Biochemist: The target is an HTH hxlR-type domain-containing protein from Lentilactobacillus senioris.

Target sequence: MAVHDVNFSTYVGLEIIADKWNALILTQLTSEFIPFMELRTAIRGISTFNFLLKLEQLEELNLVASNTDYEYRLTANGQQIQRILAHIETLGRQALNHLATEVN

Starting antibody Fv: VH: EVQLVESGGGLVQPGGSLRLSCAASGFTVSKYAIHWVRQAPGKGLEWVASINLVIQYPSYADSVKGRFTISADTSKNTAYLQMNSLRAEDTAVYYCARLYETPSVEVPESEKKDYWGQGTLVTVSS VL: DIQMTQSPSSLSASVGDRVTITCRASQSIGNSLAWYQQKPGKAPKLLIYSATSLQSGVPSRFSGSRSGTDFTLTISSLQPEDFATYYCQQLRRHLTIPTFGQGTKVEIK

Predicted starting complex, target first:
């Protein structure tokens, strides 16, 4: 069987981490609940309504949890995605450093 | 124990203004979203506006944007709906409410409740 | 924006009948749906929260169910005090914009 596309599970994972707002939210959160306003002020350039929609989507995916005090944390799955995002950043930095040395 | 009491309804001419109050007791208004929901005579429930001071997010139905302003005074534990440029179609009973939001973590039974005021009638008529 | 399509708009039934009312959400809302009962001159009363959970003090003849974006309120054996108007309502977590169905008036046959 020739493989012409990523499988569906891999595609879903790529869609999650490719979203700028998902990535920003997941990297700002920890396993401890933090207040909404702490998270909100760290992430700029999105309306409050759309920010809340992103949080809801991440909760539906079981990556983020919230309580009745408007506080947010990562789930176990969210922590794993955050680690993946950290590795992606490291590899991206290495690629940029390589490109900088190629100037000569 | 938890109670919401609306006031400020009455008869007003088209183009006029009214300010509705939603006095809360038994909880701190700054910790919850407060919603205004109206019901025209013989009609269904229509959301009007909401405020949540924790997330600093006021929101409005399209039918009232630019004419209504929601606010709160935490020292009086009261939410307000300032209604300007009133129209006949704004005639309704106005309720304030604290509505239950389904959480992603388990919460105590005492938090699984709605609270509604008794409503205040606004009549916009010549 | 989320729209709630409620049906029927009215129905006639007899005491003891099984009554079913449905709501459809225009997009996924998870379990963030409530059912309300309203009698003339009164504020709405919460019956069902989180799509399927019975509110304290509500008779067990009321039940809620969900299939995807379709939600159902069932009254297993209608009682005289159940003649009222019923509304579904969505409110997603920490989003401050509730949306109501248009209502279903349940009348005596």
């Amino acid at each position: 069987m020739a493989v012409h596309d990523v499988n569906f599970s891999t595609y879903v994972g790529l869609e999650i981490i490719a979203d700028k707002w998902n990535a920003l939210i997941l990297t700002q959160l920890t396993s401890e609940f933090i207040p909404f306003m702490e998270l909100r002020t760290a992430i700029r350039g999105i309306s409050t309504f759309n920010f809340l929609l992103k949080l809801e989507q991440l909760e539906e995916l079981n990556l983020v949890a919230s309580n009745t005090d408007y506080e947010y944390r990562l789930t176990a799955n969210g922590q794993q995605i955050q680690r993946i995002l950290a590795h992606i950043e490291t590899l991206g930095r290495q690629a940029l450093n390589h490109l900088a040395t190629e100037v000569n | 124990e938890v109670q919401l009491v609306e006031s400020g309804g009455g008869l007003v001419q088209p183009g006029g203004s009214l300010r509705l109050s939603c006095a809360a007791s038994g909880f701190t208004v700054s910790k919850y979203a407060i919603h205004w929901v109206r019901q025209a005579p013989g009609k269904g429930l229509e959301w009007v506006a909401s405020i949540n001071l924790v997330i600093q997010y006021p929101s409005y139905a399209d039918s009232v944007k630019g004419r209504f302003t929601i606010s709160a005074d935490t020292s009086k534990n009261t939410a307000y709906l300032q209604m300007n440029s009133l129209r006949a179609e704004d005639t309704a009973v106005y309720y304030c409410a604290r509505l239950y939001e389904t959480p992603s973590v388990e919460v105590p039974e005492s938090e699984k409740k709605d609270y509604w005021g008794q409503g205040t009638l606004v009549t916009v008529s010549s | 924006d989320i729209q709630m399509t409620q049906s029927p708009s009215s129905l006639s039934a007899s005491v003891g009948d099984r009554v079913t009312i449905t709501c459809r959400a225009s997009q996924s809302i998870g379990n963030s749906l409530a059912w309300y009962q309203q009698k003339p001159g009164k504020a709405p009363k919460l019956l069902i929260y989180s799509a399927t959970s019975l509110q304290s003090g509500v008779p067990s003849r009321f039940s809620g169910s969900r299939s995807g974006t379709d939600f159902t309120l069932t009254i297993s054996s209608l009682q005289p005090e159940d003649f009222a108007t019923y509304y579904c309502q969505q409110l997603r977590r920490h989003l401050t914009i509730p949306t109501f169905g248009q209502g279903t008036k349940v009348e005596i046959k």

Structural biologist: All the structures and binding effects we discuss are computed predictions, and none is measured.

Biochemist: Numbering each chain sequentially, what does heavy Ile55Val + Tyr57Phe do?

Structural biologist: Predicted binding is essentially unchanged, so the starting design remains the baseline. Heavy Val55, a carbon shorter, keeps target Phe36 and Leu52 but loses Tyr70. Heavy Phe57 holds target Phe49 while giving up Thr48 and Leu52. New contacts elsewhere, including a hydrogen bond from heavy Glu101 to target Tyr70, may compensate.

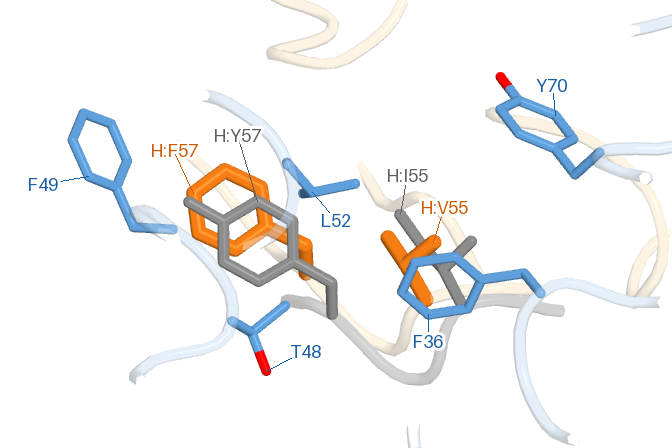
Heavy Ile55Val + Tyr57Phe, with old side chains gray, new ones orange, and target Phe36, Thr48, Phe49, Leu52 and Tyr70 blue. Only one of the repeated predictions is pictured each time, with dashes for its possible hydrogen bonds; a bond that most other predictions lack is treated as absent in the text.

Biochemist: What about heavy Lys31Ser + Tyr57Gly + light Ile97Pro?

Structural biologist: That is predicted to weaken binding greatly. No reliable pose emerges, so only the old contacts offer clues. Heavy Tyr57 covers target Thr48, Phe49 and Leu52, light Ile97 also meets Phe49, and heavy Lys31 is peripheral. Glycine removes the ring and proline constrains the backbone, which could undermine packing against this target helix.

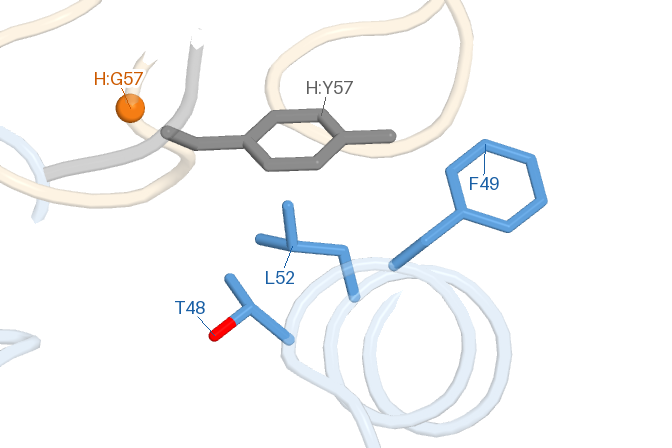
Heavy Tyr57Gly laid onto the baseline pose, beside target Thr48, Phe49 and Leu52.

Biochemist: And heavy Tyr32Lys + Tyr57Phe?

Structural biologist: This mutant is predicted to strengthen binding and becomes the baseline. In CDR-H1, heavy Tyr32 only grazes target Tyr70, whereas lysine forms a salt bridge with target Asp69 and a hydrogen bond to the Thr68 backbone. Heavy Phe57 again narrows its contact to target Phe49. The charge pairing is a plausible cause, though the lysine is not tested alone.

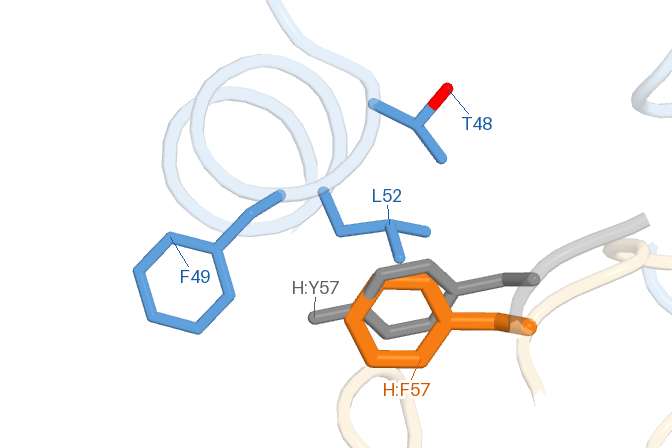
Heavy Tyr57Phe with target Thr48, Phe49 and Leu52.

Biochemist: How does heavy Phe57Leu + Ser104Pro + Val107Tyr fare?

Structural biologist: Binding is predicted to weaken. Heavy Ser104, in CDR-H3, hydrogen-bonds to target Glu59 and pairs backbones with target Ser66. Proline, lacking both hydroxyl and amide hydrogen, merely rests against target Ser66 through Thr68. Heavy Leu57 also loses target Phe49, while heavy position 107 stays marginal.

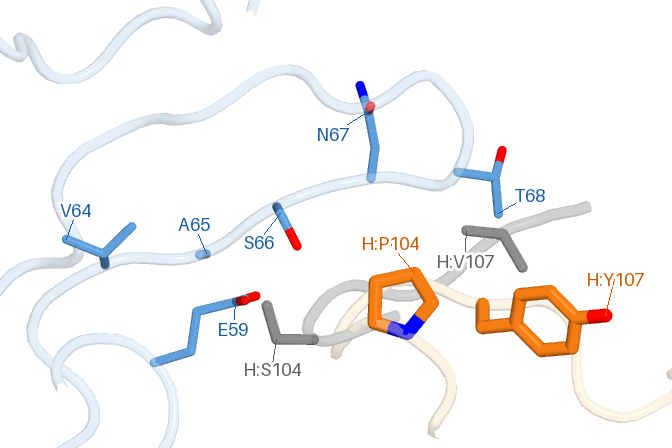
Heavy Ser104Pro + Val107Tyr near target Glu59 and Val64 through Thr68.

Biochemist: What happens with heavy Ala33Pro + Ile55Val + Thr102Tyr?

Structural biologist: Together they are predicted to strengthen binding, and all carry forward. Heavy Pro33 sits against target Tyr70, which alanine hardly reaches, and heavy Val55 adds that ring to its contacts with target Phe36 and Leu52. Heavy position 102 makes no lasting contact either way. Snugger packing around Tyr70 may outweigh its lost hydrogen bond with heavy Asn52, though valine's earlier loss of the ring suggests context matters.

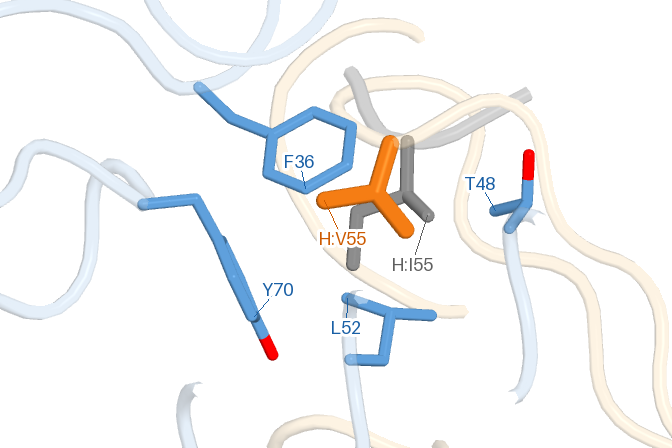
Heavy Ile55Val among target Phe36, Thr48, Leu52 and Tyr70.

Biochemist: And heavy Val55Phe + light Arg93Ile?

Structural biologist: The pair is predicted to weaken binding. Heavy Phe55 meets the same target residues as valine despite its bulk. Light Arg93, in CDR-L3, hydrogen-bonds to target Ser66 and the Asn67 backbone, while isoleucine just brushes target Tyr70. Losing those bonds with little packing in return may be the cost.

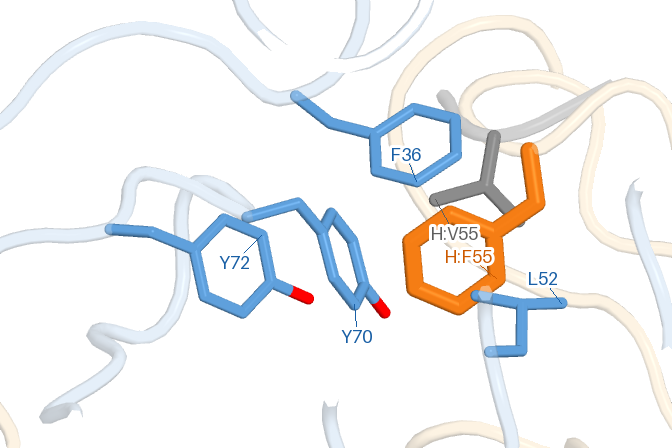
Heavy Val55Phe with target Phe36, Leu52, Tyr70 and Tyr72.

Biochemist: What does heavy Pro103Tyr + light Arg92Lys give?

Structural biologist: Weaker predicted binding. Heavy Pro103 lies against target Asn67 and Thr68, and tyrosine keeps only Thr68. Light Lys92 moves a salt bridge from target Glu56 to Glu60. Heavy Lys32 and Ser104 also lose their bonds to target Asp69 and Glu59, respectively, so proline may help position the surrounding loops.

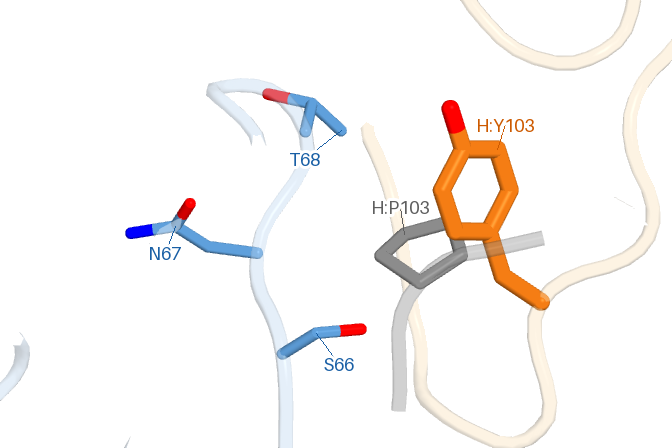
Heavy Pro103Tyr beside target Ser66, Asn67 and Thr68.

Biochemist: How about heavy Gln56Glu + Pro103Thr + light Thr96Gly?

Structural biologist: This combination is predicted to weaken binding too. Heavy Glu56 still touches target Met37, and light position 96 has no stable contact before or after. Heavy Thr103 gives up proline's packing, and heavy Ser104 loses its backbone pairing with target Ser66, again suggesting that proline shapes CDR-H3.

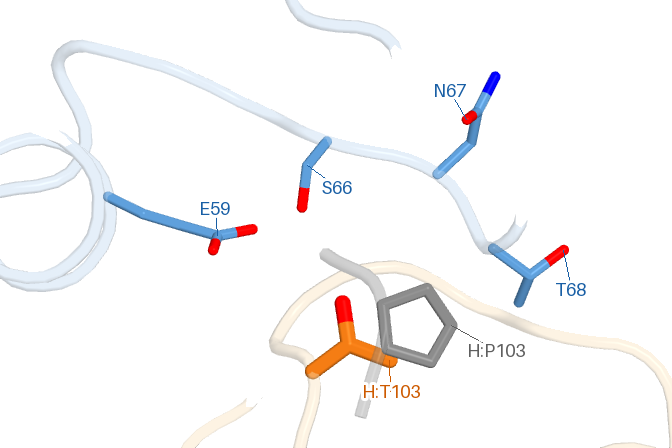
Heavy Pro103Thr with target Glu59, Ser66, Asn67 and Thr68.

Biochemist: And heavy Gln56Glu + Val105Thr?

Structural biologist: The prediction is weaker binding. Heavy Thr105 trades valine's packing against target Phe33 and Asn67 for hydrogen bonds to Glu59 and Ser66. The pose shifts, heavy Glu56 leaves target Met37, and heavy Phe57 loses target Thr48, Phe49 and Leu52, all of which it covers in this baseline. The new polar bonds apparently cannot repay that loss.

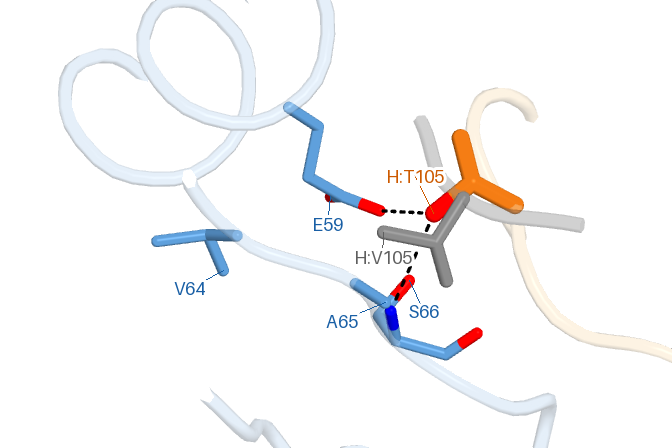
Heavy Val105Thr near target Glu59, Val64, Ala65 and Ser66, with the old binder laid onto the new pose.

Biochemist: What comes of heavy Thr28Ser + Gln56Glu + light Thr96Gly?

Structural biologist: It is predicted to weaken binding, for reasons the local contacts don't reveal. Heavy Glu56 keeps target Met37, and the other sites have no lasting contact before or after. Farther off, heavy Lys32 loses its salt bridge to target Asp69, and light Arg93 its bond to target Ser66.

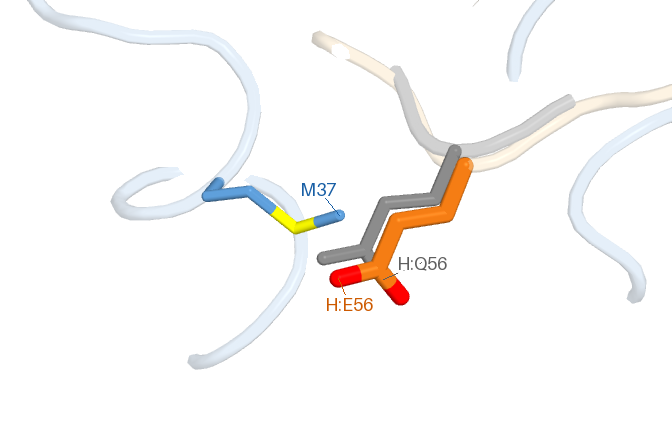
Heavy Gln56Glu beside target Met37.

Biochemist: What about heavy Pro33Asp + Phe57Met + Ser104Met?

Structural biologist: Binding is predicted to weaken sharply, with no dependable pose to inspect. The mutations replace the proline against target Tyr70, the ring on target Phe49 and the hydroxyl serving target Glu59. Any of these could contribute.

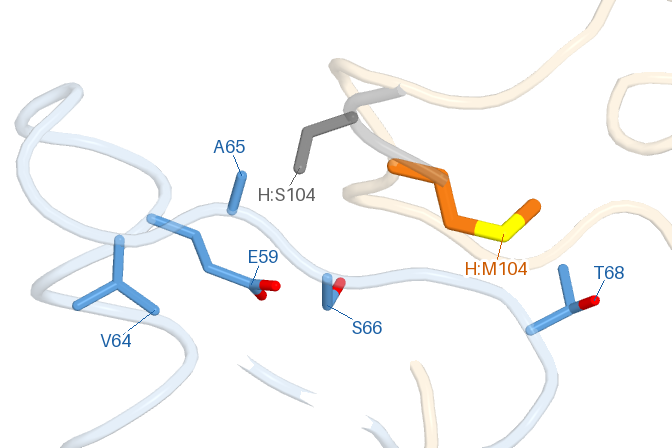
Heavy Ser104Met with target Glu59, Val64, Ala65, Ser66 and Thr68.

Biochemist: And heavy Asn52Ser + Pro103His + Ser104Ala?

Structural biologist: That mutant is also predicted to weaken binding greatly. Heavy Ser52 no longer reaches target Tyr70, and heavy His103 keeps target Thr68 but loses Asn67. Heavy Ala104 disengages, losing serine's hydrogen bonds to target Glu59 and Ser66. This fits an anchoring role for serine without isolating it.

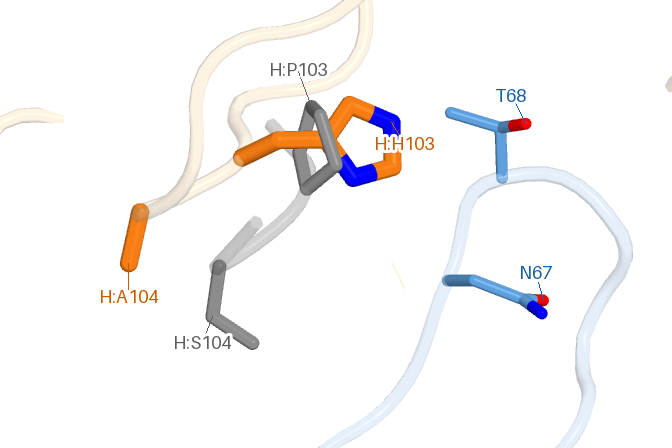
Heavy Ser104Ala + Pro103His near target Asn67 and Thr68, with the old binder laid onto the new pose.

Biochemist: How does heavy Phe57Tyr + Val105Ile + light Arg93Phe fare?

Structural biologist: It is predicted to strengthen binding and becomes the baseline. Heavy Ile105 keeps target Phe33 and Asn67, adding packing and a backbone hydrogen bond with Ser66 on the target's strand. Light Phe93 exchanges arginine's bonds for packing against target Thr68 and Tyr70, plus a bond from its own backbone to Tyr70. Heavy Tyr57 keeps phenylalanine's partners. These gains seem to outweigh heavy Lys32 losing its bonds to target Thr68 and Asp69.

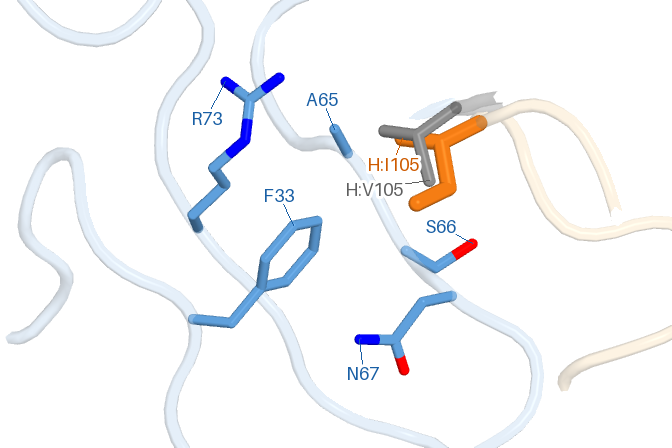
Heavy Val105Ile among target Phe33, Ala65, Ser66, Asn67 and Arg73.

Biochemist: What does heavy Gln56Leu + light Thr96Asp do?

Structural biologist: Predicted binding weakens markedly. Heavy Leu56 retains target Met37. Light Asp96 hydrogen-bonds to target Tyr70, which threonine only skims, while light Phe93 loses its own bond to that residue. Drawing a carboxylate out of water may be costly, but the contacts don't explain so large a drop.

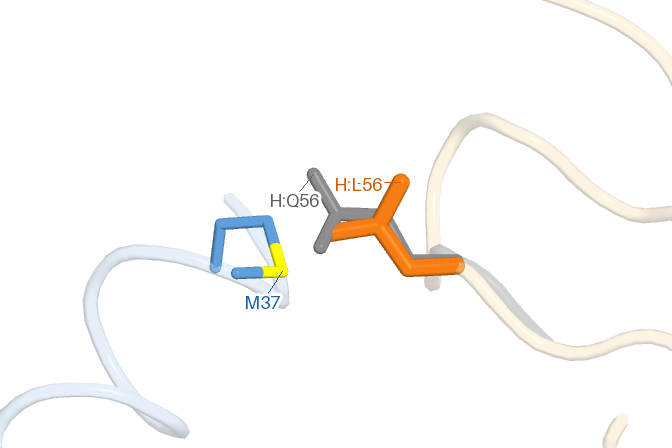
Heavy Gln56Leu beside target Met37.

Biochemist: And heavy Val54Ala + Tyr57Arg + light Leu95Thr?

Structural biologist: These are predicted to weaken binding. Heavy Ala54 still touches target Tyr70. Heavy Arg57 and light Thr95 both keep target Phe49 but lose Leu52, although threonine picks up target Leu53. That greasy helix face probably suits a ring and a leucine better than these more polar replacements.

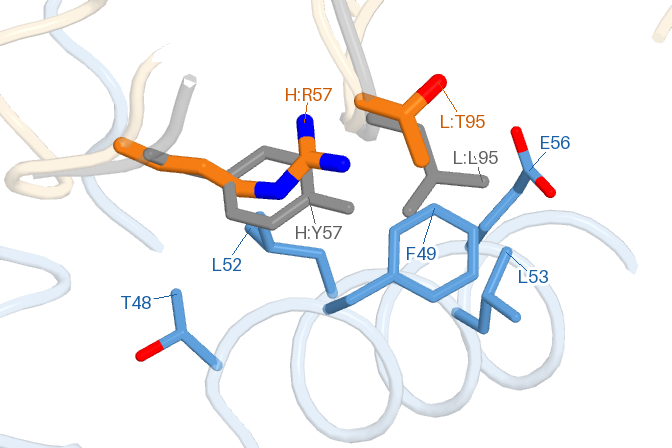
Heavy Tyr57Arg + light Leu95Thr with target Thr48, Phe49, Leu52, Leu53 and Glu56.

Biochemist: What happens with heavy Pro33Ala + Gln56Gly + light Thr96Gln?

Structural biologist: Much weaker binding is predicted. Heavy Ala33 replaces packing against target Tyr70 with a backbone hydrogen bond, heavy Gly56 loses target Met37, and light position 96 remains peripheral. Heavy Val55 also slips off target Tyr70, so looser packing may be responsible.

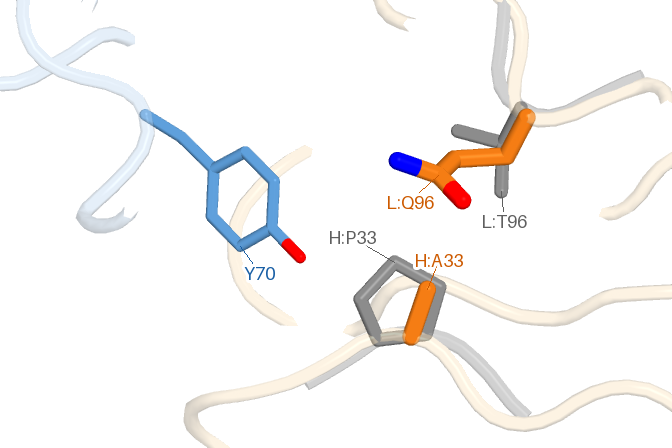
Heavy Pro33Ala + light Thr96Gln around target Tyr70.

Biochemist: And heavy Val55Ile + light Phe93Arg?

Structural biologist: Restoring these starting residues is predicted to weaken binding. Heavy Ile55 keeps valine's partners. Light Arg93 regains its bonds to target Ser66 and Asn67 and still touches Tyr70, but loses the Thr68 packing and the backbone bond to Tyr70. Heavy Tyr57 also loses target Phe49. The comparison favors valine and phenylalanine as a pair without separating them.

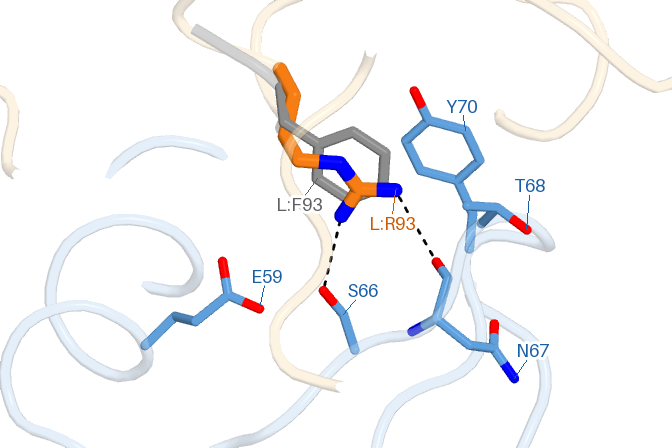
Light Phe93Arg with target Glu59, Ser66, Asn67, Thr68 and Tyr70.

Biochemist: Which design comes out best overall?

Structural biologist: The one carrying heavy Tyr32Lys + Ala33Pro + Ile55Val + Thr102Tyr + Val105Ile + light Arg93Phe, with heavy position 57 back to tyrosine. Its interface is modelled with confidence, and it is predicted to bind far more strongly than the start.

Its sequence: VH: EVQLVESGGGLVQPGGSLRLSCAASGFTVSKKPIHWVRQAPGKGLEWVASINLVVQYPSYADSVKGRFTISADTSKNTAYLQMNSLRAEDTAVYYCARLYEYPSIEVPESEKKDYWGQGTLVTVSS VL: DIQMTQSPSSLSASVGDRVTITCRASQSIGNSLAWYQQKPGKAPKLLIYSATSLQSGVPSRFSGSRSGTDFTLTISSLQPEDFATYYCQQLRFHLTIPTFGQGTKVEIK

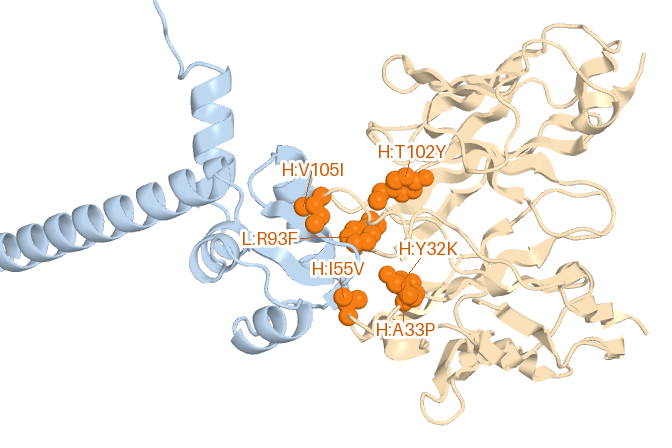
The whole final complex, with the target pale blue, the binder pale orange and side chains that differ from the start as orange spheres.

Biochemist: So what does this target want from a binder?

Structural biologist: The predictions favor enclosing target Tyr70 with compact side chains, heavy Pro33, Asn52, Val54 and Val55, alongside aromatic light Phe93 and a hydrogen bond from heavy Glu101. On the helix bearing target Phe49 and Leu52, they favor an aromatic ring at heavy position 57 and hydrophobic light Leu95. Along the strand around target Ser66, they favor rigid heavy Pro103, small heavy Ser104 with its hydroxyl, and nonpolar, branched heavy Ile105. Light Arg92 and His94 supply polar partners for target Glu56 and Glu59, respectively.

They disfavor removing the ring at heavy position 57, putting acidic residues at heavy 33 or light 96, and replacing heavy Gln56, Pro103 or Ser104. Because the mutations come in groups, these preferences are inferences. Across them, a new hydrogen bond seldom improves predicted binding when existing packing is lost with nothing to replace it.